# Tuning a nanobody against a PTS EIIA domain

The target is a PTS EIIA type-2 domain-containing protein from Hyphomicrobiales.

Target sequence: MKASDFVGPGNVVLGLAAPSKAKVIEAIAKQAGAALGIPDSVILDALMRRESLGSTGVGDGVAIPHAPVPGLARPVGWLASLARPIDFDAIDAGPVDIVLVLLTPVQTHREHLNVLACLARRLRSQEVLQGIRAASSAAQLHEALVGP

Starting nanobody, numbered sequentially along the chain: QVQLQESGGGLVQAGGSLRLSCAASGNIDAEFVIGWYRQAPGKERELVASISILVKDKYADSVKGRFTISRDNAKNTVYLQMNSLKPEDTAVYYCAAAYFYGLRGKGYSAKGWAYWGQGTQVTVSS

Here is the predicted structure of the unmutated complex.
Amino acid sequence: MKASDFVGPGNVVLGLAAPSKAKVIEAIAKQAGAALGIPDSVILDALMRRESLGSTGVGDGVAIPHAPVPGLARPVGWLASLARPIDFDAIDAGPVDIVLVLLTPVQTHREHLNVLACLARRLRSQEVLQGIRAASSAAQLHEALVGP
Amino acid sequence: QVQLQESGGGLVQAGGSLRLSCAASGNIDAEFVIGWYRQAPGKERELVASISILVKDKYADSVKGRFTISRDNAKNTVYLQMNSLKPEDTAVYYCAAAYFYGLRGKGYSAKGWAYWGQGTQVTVSS
């Protein structure tokens, strides 16, 4: 399985400007809701409920908010680069400037651990992170995540 | 609750290999870090290696290049492949689990781990 199976060319946000974790997640939930035909509030509530258990800031400037969402048939992700790093309460106490949201179907949650592992592994690569941070277009941002 | 069961320990000659398994049951999710600790007689437990879906793997300096941690998510099982074993690797090896956000600020010390297995003995003869 590959990152391109879950994050399409239109599922990126370059230079997202938001002042806080909650507002970043809200902005991505709004874009995902429009694309999926699922109410923004359903997506936002699922992501924030998961985040309340503990931050998904995994270090090196990366956060991976994720949640099961009712009505979703397949796992789907959004990659955002942030215009400014924000506090995300990350494990390394560093600010976050790269956010990958993964939405998964409720019924097959265990199988989707491998999807999350695939995406998280890409975001542990310093070469990938450098490409994301250097991207100046949506196409470049997407290619940084899904390219070789 | 999470239950952890180790297997694969035993007696091996120096230079040999063993593979430890840690089977996890219960409510395992993406936020869990699973780690291997070892404790030789009269010594403190030390982290050998850890693996997670979300955060990067860690290895003790003394095992880098010789040990490899891996995970089979379908089986909820973590493996520790131990190659080029030395007598100083002799210890009881424990599997442990924690949420990664529970380890923040604790430096992956033994105190931060919520769940522990019973341990498996590894003995490396010269």

All structures and shifts in binding described here are computed predictions, and none has been checked by experiment.

## Step 1: Ser52→Thr

Problem: What does a methyl group add to the nanobody's CDR2, through Ser52→Thr?

Solution: By the model, the mutant is less likely to bind than its parent, the starting design. Ser52 only grazes the target's Arg124, and threonine makes no lasting contact. The binder's Leu54 gains packing on target Val58, but its Lys56 loses a salt bridge to target Asp60 and its Phe100 leaves target Thr56. The branched side chain may nudge the loop out of position. The parent stays.

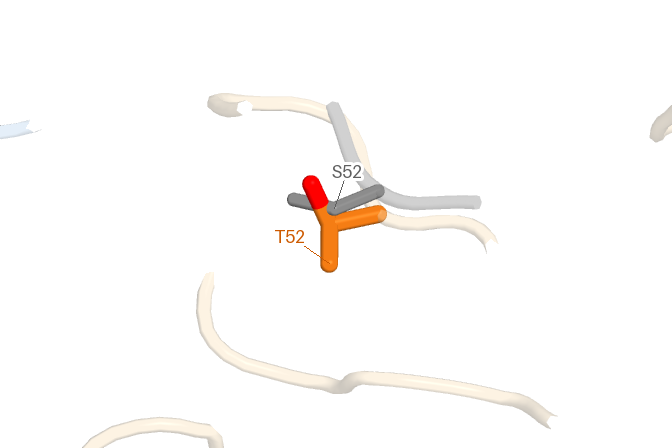
Ser52→Thr has no target residue near enough to draw; close-ups show the old side chain in gray, the new one in orange and target residues in blue. In every panel, a dashed line is a polar contact in that particular model; only those that persist from model to model count as bonds in the text.

## Step 2: Ser52→Asp and Ile53→Thr

Problem: How does a more polar CDR2 fare, with Ser52→Asp and Ile53→Thr together?

Solution: Predicted binding becomes much less likely. In the parent, the binder's Ile53 rests on target Ala117 and makes a backbone hydrogen bond to target Arg124, which Ser52 brushes. The mutant cannot be placed reliably, so its contacts are unknown. A charge and a hydroxyl could be costly beside a nonpolar helix face, though neither mutation can be blamed alone. Both are dropped.

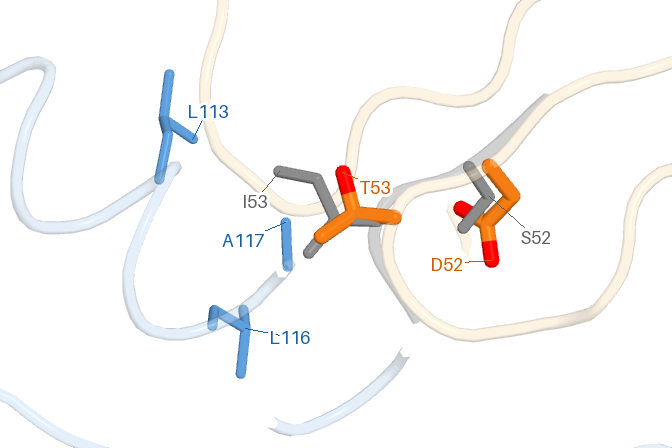
Ile53→Thr and Ser52→Asp, with target Leu113, Leu116 and Ala117.

## Step 3: Lys56→Thr and Tyr101→Phe

Problem: What follows from pairing Lys56→Thr in CDR2 with Tyr101→Phe in CDR3?

Solution: The model finds this pair far less likely to bind. The parent's Lys56 forms a salt bridge with target Asp60, and its Tyr101 lies against target Leu53 and Gly54. Threonine cannot supply that charge, while phenylalanine keeps the ring but lacks the hydroxyl. With no trustworthy structure for the mutant, the two effects cannot be separated. The parent is kept.

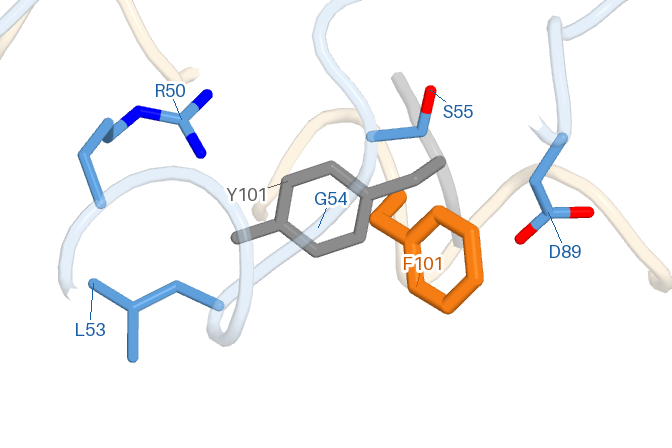
Tyr101→Phe, with target Arg50, Leu53, Gly54, Ser55 and Asp89.

## Step 4: Val33→Ile and Gly112→Asp

Problem: What happens with Val33→Ile in CDR1 and Gly112→Asp in CDR3?

Solution: The design is much more likely to bind, according to the model. Neither original residue holds a steady contact with the target. The new Ile33 just reaches target Ile91, Asp112 makes no regular contact, and the binder's Asp29 and Ala30 now settle against target Leu113.

These small changes do not readily explain so large a gain. A longer hydrophobic side chain or the loss of a flexible glycine might steady the loops, but neither is tested alone. Both mutations enter the new parent.

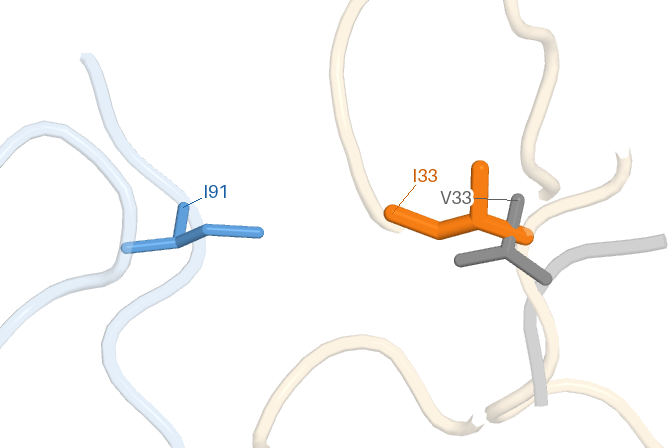
Val33→Ile, with target Ile91.

## Step 5: Glu31→Asp

Problem: Does the length of an acidic side chain in CDR1 matter, as in Glu31→Asp?

Solution: The shorter version is more likely to bind in the model. Like the glutamate, the binder's Asp31 makes a salt bridge with target Arg50 and a hydrogen bond to target His66. Nearby packing shifts: the binder's Ile53 gains target Leu113 and Leu116, while its Asp29 and Ala30 ease off Leu113. Aspartate may hold the same partners with less flexibility while letting CDR2 sit better on the helix. This design becomes the parent.

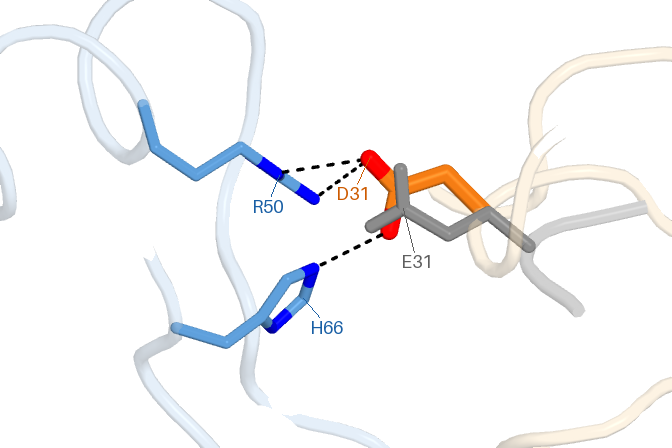
Glu31→Asp, with target Arg50 and His66.

## Step 6: Phe32→Met

Problem: What if a CDR1 ring gives way to a flexible chain, with Phe32→Met?

Solution: The predicted chance of binding is about the same. Neither side chain has a persistent contact with the target, and both are hydrophobic, so methionine may fill the same role within the nanobody. The parent keeps Phe32.

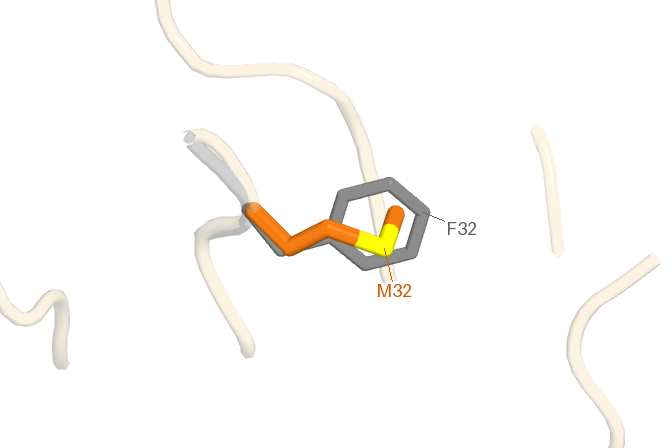
Phe32→Met, with no target residue close enough to be drawn.

## Step 7: Lys56→Arg and Gly102→Tyr

Problem: How do Lys56→Arg in CDR2 and Gly102→Tyr in CDR3 perform together?

Solution: The model rates the mutant about as likely to bind as the parent. The binder's Arg56 preserves lysine's salt bridge to target Asp60 and its packing on target Arg124, adding a hydrogen bond to the Arg124 backbone. Tyr102 skims target Leu53, where glycine had no steady contact. Meanwhile, the binder's Arg104 loses its hydrogen bond to the backbone of target Asp89. Either positive side chain seems workable at position 56, but neither mutation is carried forward.

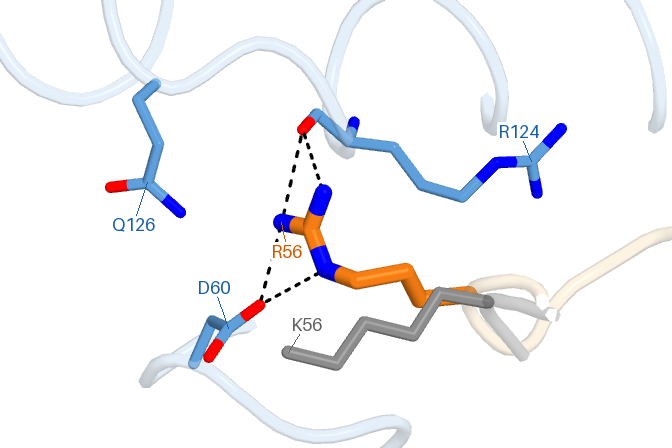
Lys56→Arg, with target Asp60, Arg124 and Gln126.

## Step 8: Tyr101→Lys

Problem: What does Tyr101→Lys do, trading an aromatic ring for a positive charge in CDR3?

Solution: It leaves the nanobody far less likely to bind, by the model. The binder's Tyr101 covers target Arg50, Leu53 and Gly54, whereas lysine finds no stable partner. Binder hydrogen bonds from Asp31 to target His66 and from the Ile53 backbone to target Arg124 also disappear. New contacts, including a backbone hydrogen bond between binder Gly105 and target Ile91, do not compensate. A broad ring probably suits this patch better than a thin chain carrying the same charge as Arg50. Tyrosine stays.

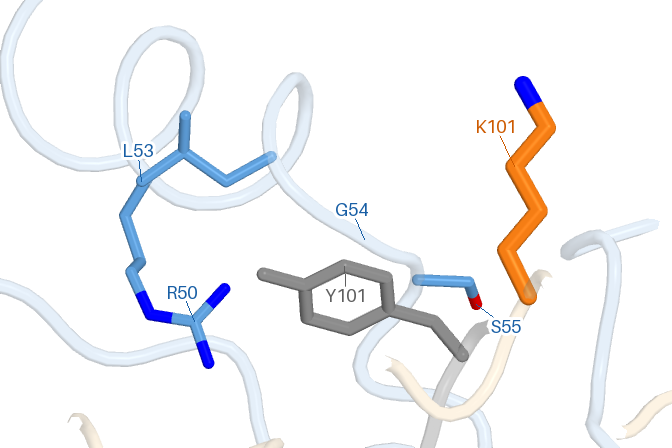
Tyr101→Lys, with target Arg50, Leu53, Gly54 and Ser55.

## Step 9: Asp31→Gln

Problem: What is the effect of a neutral amide in CDR1, through Asp31→Gln?

Solution: Binding is much less likely in the prediction. The binder's Gln31 only brushes target Arg50 and Leu53, giving up aspartate's salt bridge to Arg50 and hydrogen bond to target His66. Farther off, binder Lys56 loses its bridge to target Asp60. Glutamine is about as long as the earlier glutamate, which held both Arg50 and His66, so the missing charge is the likely cause. Asp31 is retained.

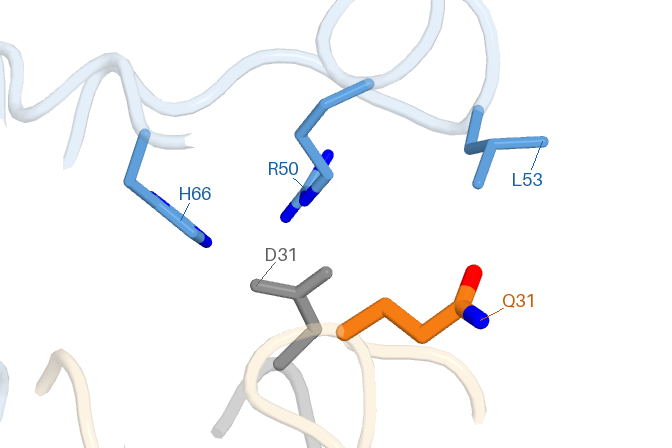
Asp31→Gln, with target Arg50, Leu53 and His66.

## Step 10: Ile53→Val

Problem: How does CDR2 respond to losing one carbon, with Ile53→Val?

Solution: The modelled likelihood of binding hardly moves. The binder's Val53 still packs on target Leu113, Leu116 and Ala117 and keeps the backbone hydrogen bond to target Arg124. Elsewhere, binder Asn73 gains contact with Leu113, and binder Arg104 loses its salt bridge to target Asp89. Either branched hydrophobic residue appears to cover this helix adequately. The parent is unchanged.

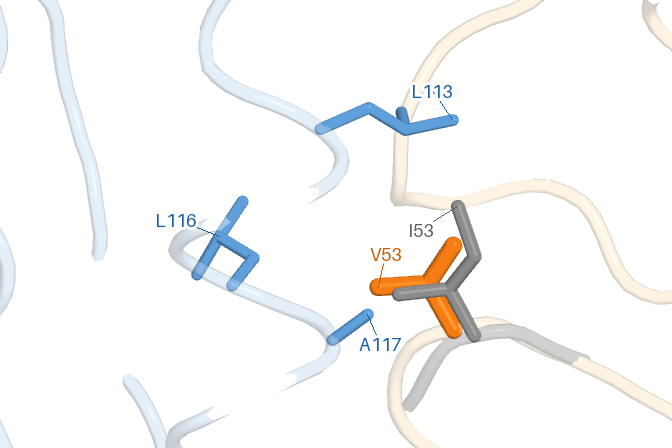
Ile53→Val, with target Leu113, Leu116 and Ala117.

## Step 11: Phe100→Tyr and Tyr101→Arg

Problem: What comes of adding hydrogen-bonding capacity to CDR3 with Phe100→Tyr and Tyr101→Arg?

Solution: The model makes this design far less likely to bind. The binder's Phe100 packs on target Thr56, Val58 and Ile91; tyrosine keeps only Ile91 and bonds to the backbone of target Ser55. Binder Arg101 stays on target Leu53 and Gly54 and bonds to the Leu53 backbone, but loses the packing on target Arg50.

The binder's Asp31 also releases target His66, and its Tyr108 leaves Ile91. The new hydrogen bonds apparently cannot repay these losses, though each mutation's share is unknown. Neither is kept.

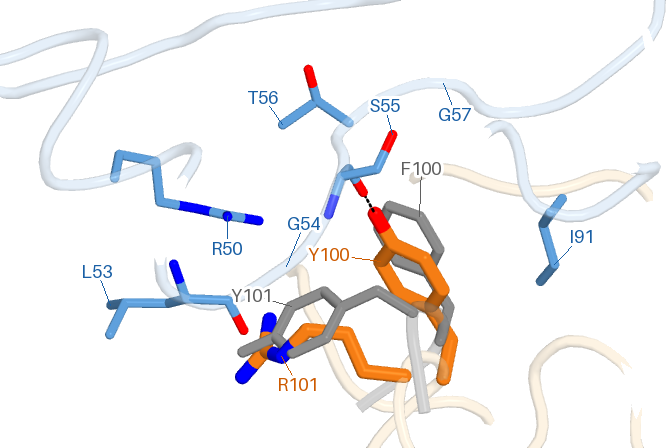
Phe100→Tyr and Tyr101→Arg, with target Arg50, Leu53 through Gly57, and Ile91.

## Step 12: Asp29→Ser and Tyr108→Thr

Problem: What do two small hydroxyl-bearing residues bring, with Asp29→Ser in CDR1 and Tyr108→Thr in CDR3?

Solution: Together they make binding less likely, by the model. Binder position 29 grazes target Leu113 either way. Thr108 loses tyrosine's packing on target Ile91, and binder Arg104 loses its hydrogen bond to the backbone of target Asp89. Threonine may be too short to cover Ile91, although removing the charge at position 29 could also contribute. The parent stands.

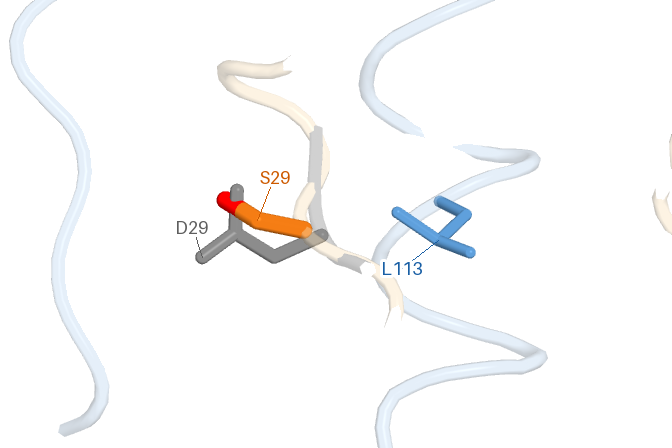
Asp29→Ser, with target Leu113.

## Step 13: Leu54→Glu

Problem: How is a negative charge received in CDR2, with Leu54→Glu?

Solution: The predicted chance of binding falls sharply. The parent's Leu54 packs against target Leu116, and the mutant yields no dependable binding pose. Although target Arg124 is close, so are the target's nonpolar Val58, Ile64 and Ala120. A carboxylate here would probably lose its surrounding water without enough in return. Leucine remains.

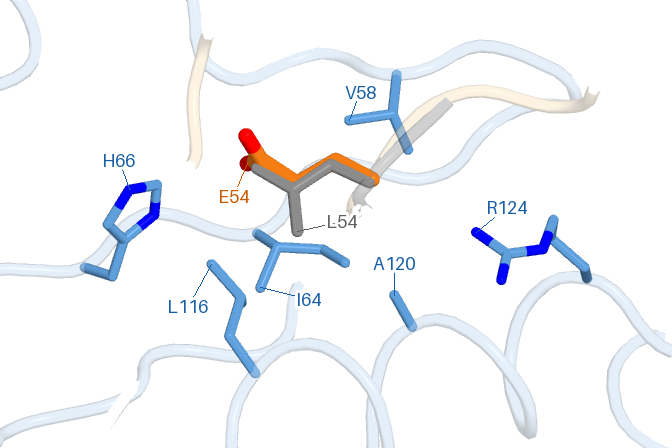
Leu54→Glu, with target Val58, Ile64, His66, Leu116, Ala120 and Arg124.

## Step 14: Ala30→Lys

Problem: What changes when Ala30→Lys puts a long, basic side chain in CDR1?

Solution: This mutant is much less likely to bind, the model predicts. The binder's Ala30 lightly touches target Leu113 and Leu116. Lysine packs on both and hydrogen-bonds to target His66, but also brings its positive charge near target Arg50. Binder Asp31 loses its own bond to His66, and binder Tyr101 comes off Arg50. Repulsion and competition for His66 plausibly outweigh the added packing, so alanine stays.

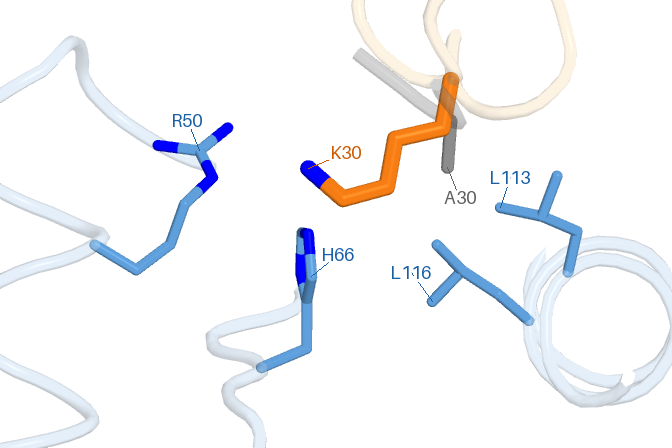
Ala30→Lys, with target Arg50, His66, Leu113 and Leu116.

## Step 15: Asp31→Glu and Lys56→Ser

Problem: Where does the design land with Asp31→Glu in CDR1 and Lys56→Ser in CDR2?

Solution: By the model, it is far less likely to bind. The binder's Glu31 retains the salt bridge to target Arg50 and the hydrogen bond to target His66. Ser56 only skims target Asp60 and Arg124, where lysine provided a salt bridge and packing, respectively. Step 5 showed a more moderate disadvantage for glutamate alone, which suggests that losing lysine adds to the cost. Both mutations are discarded.

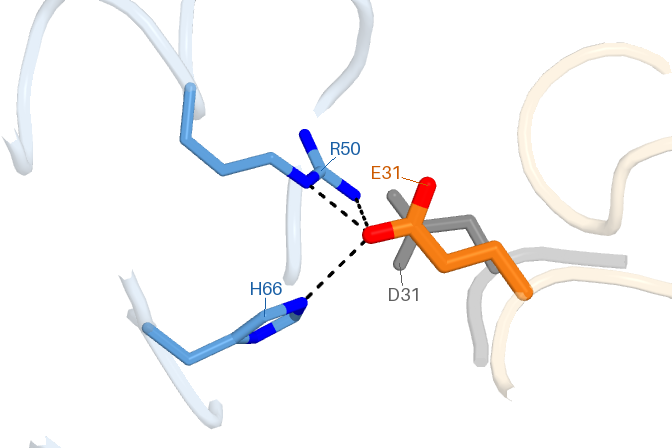
Asp31→Glu, with target Arg50 and His66.

## Step 16: Asp29→Leu

Problem: What does a hydrophobic residue do in CDR1, through Asp29→Leu?

Solution: Modelled binding becomes far less likely. Leucine touches target Leu113 only faintly, just as aspartate does, while in CDR3 the binder's Phe100 loses target Thr56 and its Tyr108 loses target Ile91. The local contacts do not explain the drop. Aspartate may help shape the loop or favor a mostly water-exposed position. It stays in the parent.

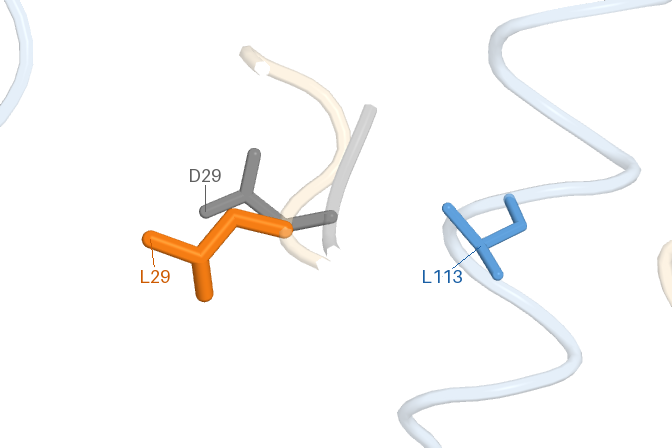
Asp29→Leu, with target Leu113.

## Step 17: Asp29→Trp

Problem: And what about a large aromatic ring at the same CDR1 position, with Asp29→Trp?

Solution: The nanobody is much less likely to bind in the model, which finds no convincing arrangement for the complex. The parent's Asp29 has only glancing contact with target Leu113, so there is little direct interaction to lose. Taken with the leucine and serine variants, this suggests that a small, perhaps specifically acidic, residue suits the loop. The mutation is dropped.

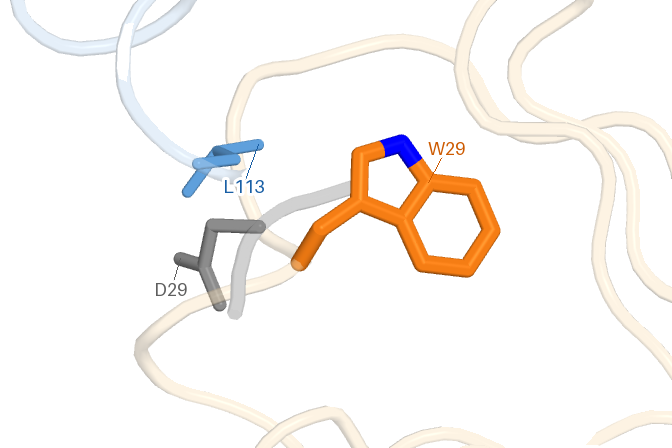
Asp29→Trp, with target Leu113.

## The resulting design

The best design is the parent from step 5, carrying Glu31→Asp, Val33→Ile and Gly112→Asp. The model places it on the target with confidence and finds it far more likely to bind than the starting nanobody.

Final sequence: QVQLQESGGGLVQAGGSLRLSCAASGNIDADFIIGWYRQAPGKERELVASISILVKDKYADSVKGRFTISRDNAKNTVYLQMNSLKPEDTAVYYCAAAYFYGLRGKGYSAKDWAYWGQGTQVTVSS

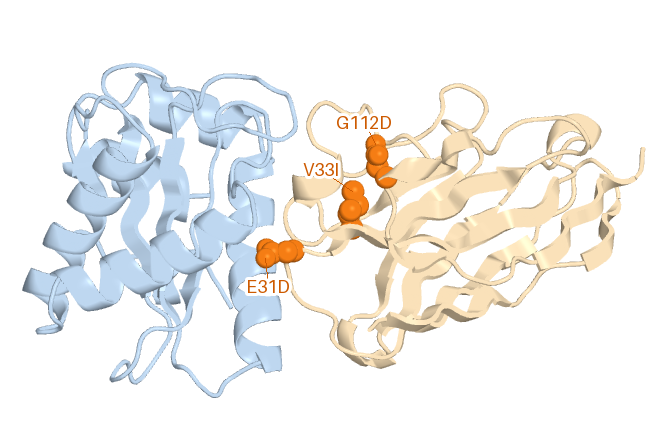
The final complex, with the target in pale blue, the binder in pale orange and side chains that differ from the start as orange spheres.

## What this target wants

The predictions favor charged anchors around hydrophobic packing. Binder position 31 needs an acid, preferably aspartate, for target Arg50 and His66. Position 56 appears to need lysine or arginine for target Asp60. The binder's Arg104 pairs with target Asp89, though it is never mutated here.

In CDR2, the model favors isoleucine or valine at position 53 against target Leu113, Leu116 and Ala117, and leucine at 54 against Leu116. The untested binder Val55 rests on target Val58 and Ile91. In CDR3, the favored design keeps its rings: Phe100 on target Thr56, Val58 and Ile91, Tyr101 on target Arg50, Leu53 and Gly54, and Tyr108 on Ile91. Binder Ile33 and Asp112 are favored as a pair, despite little direct contact.

The predictions argue against positive charge at binder positions 30 and 101, near target Arg50, and against an acid at 54, bulky hydrophobic residues at 29, or replacing Ser52. They give little reward for extra contacts that come at the expense of the existing salt bridges, hydrogen bonds and aromatic packing.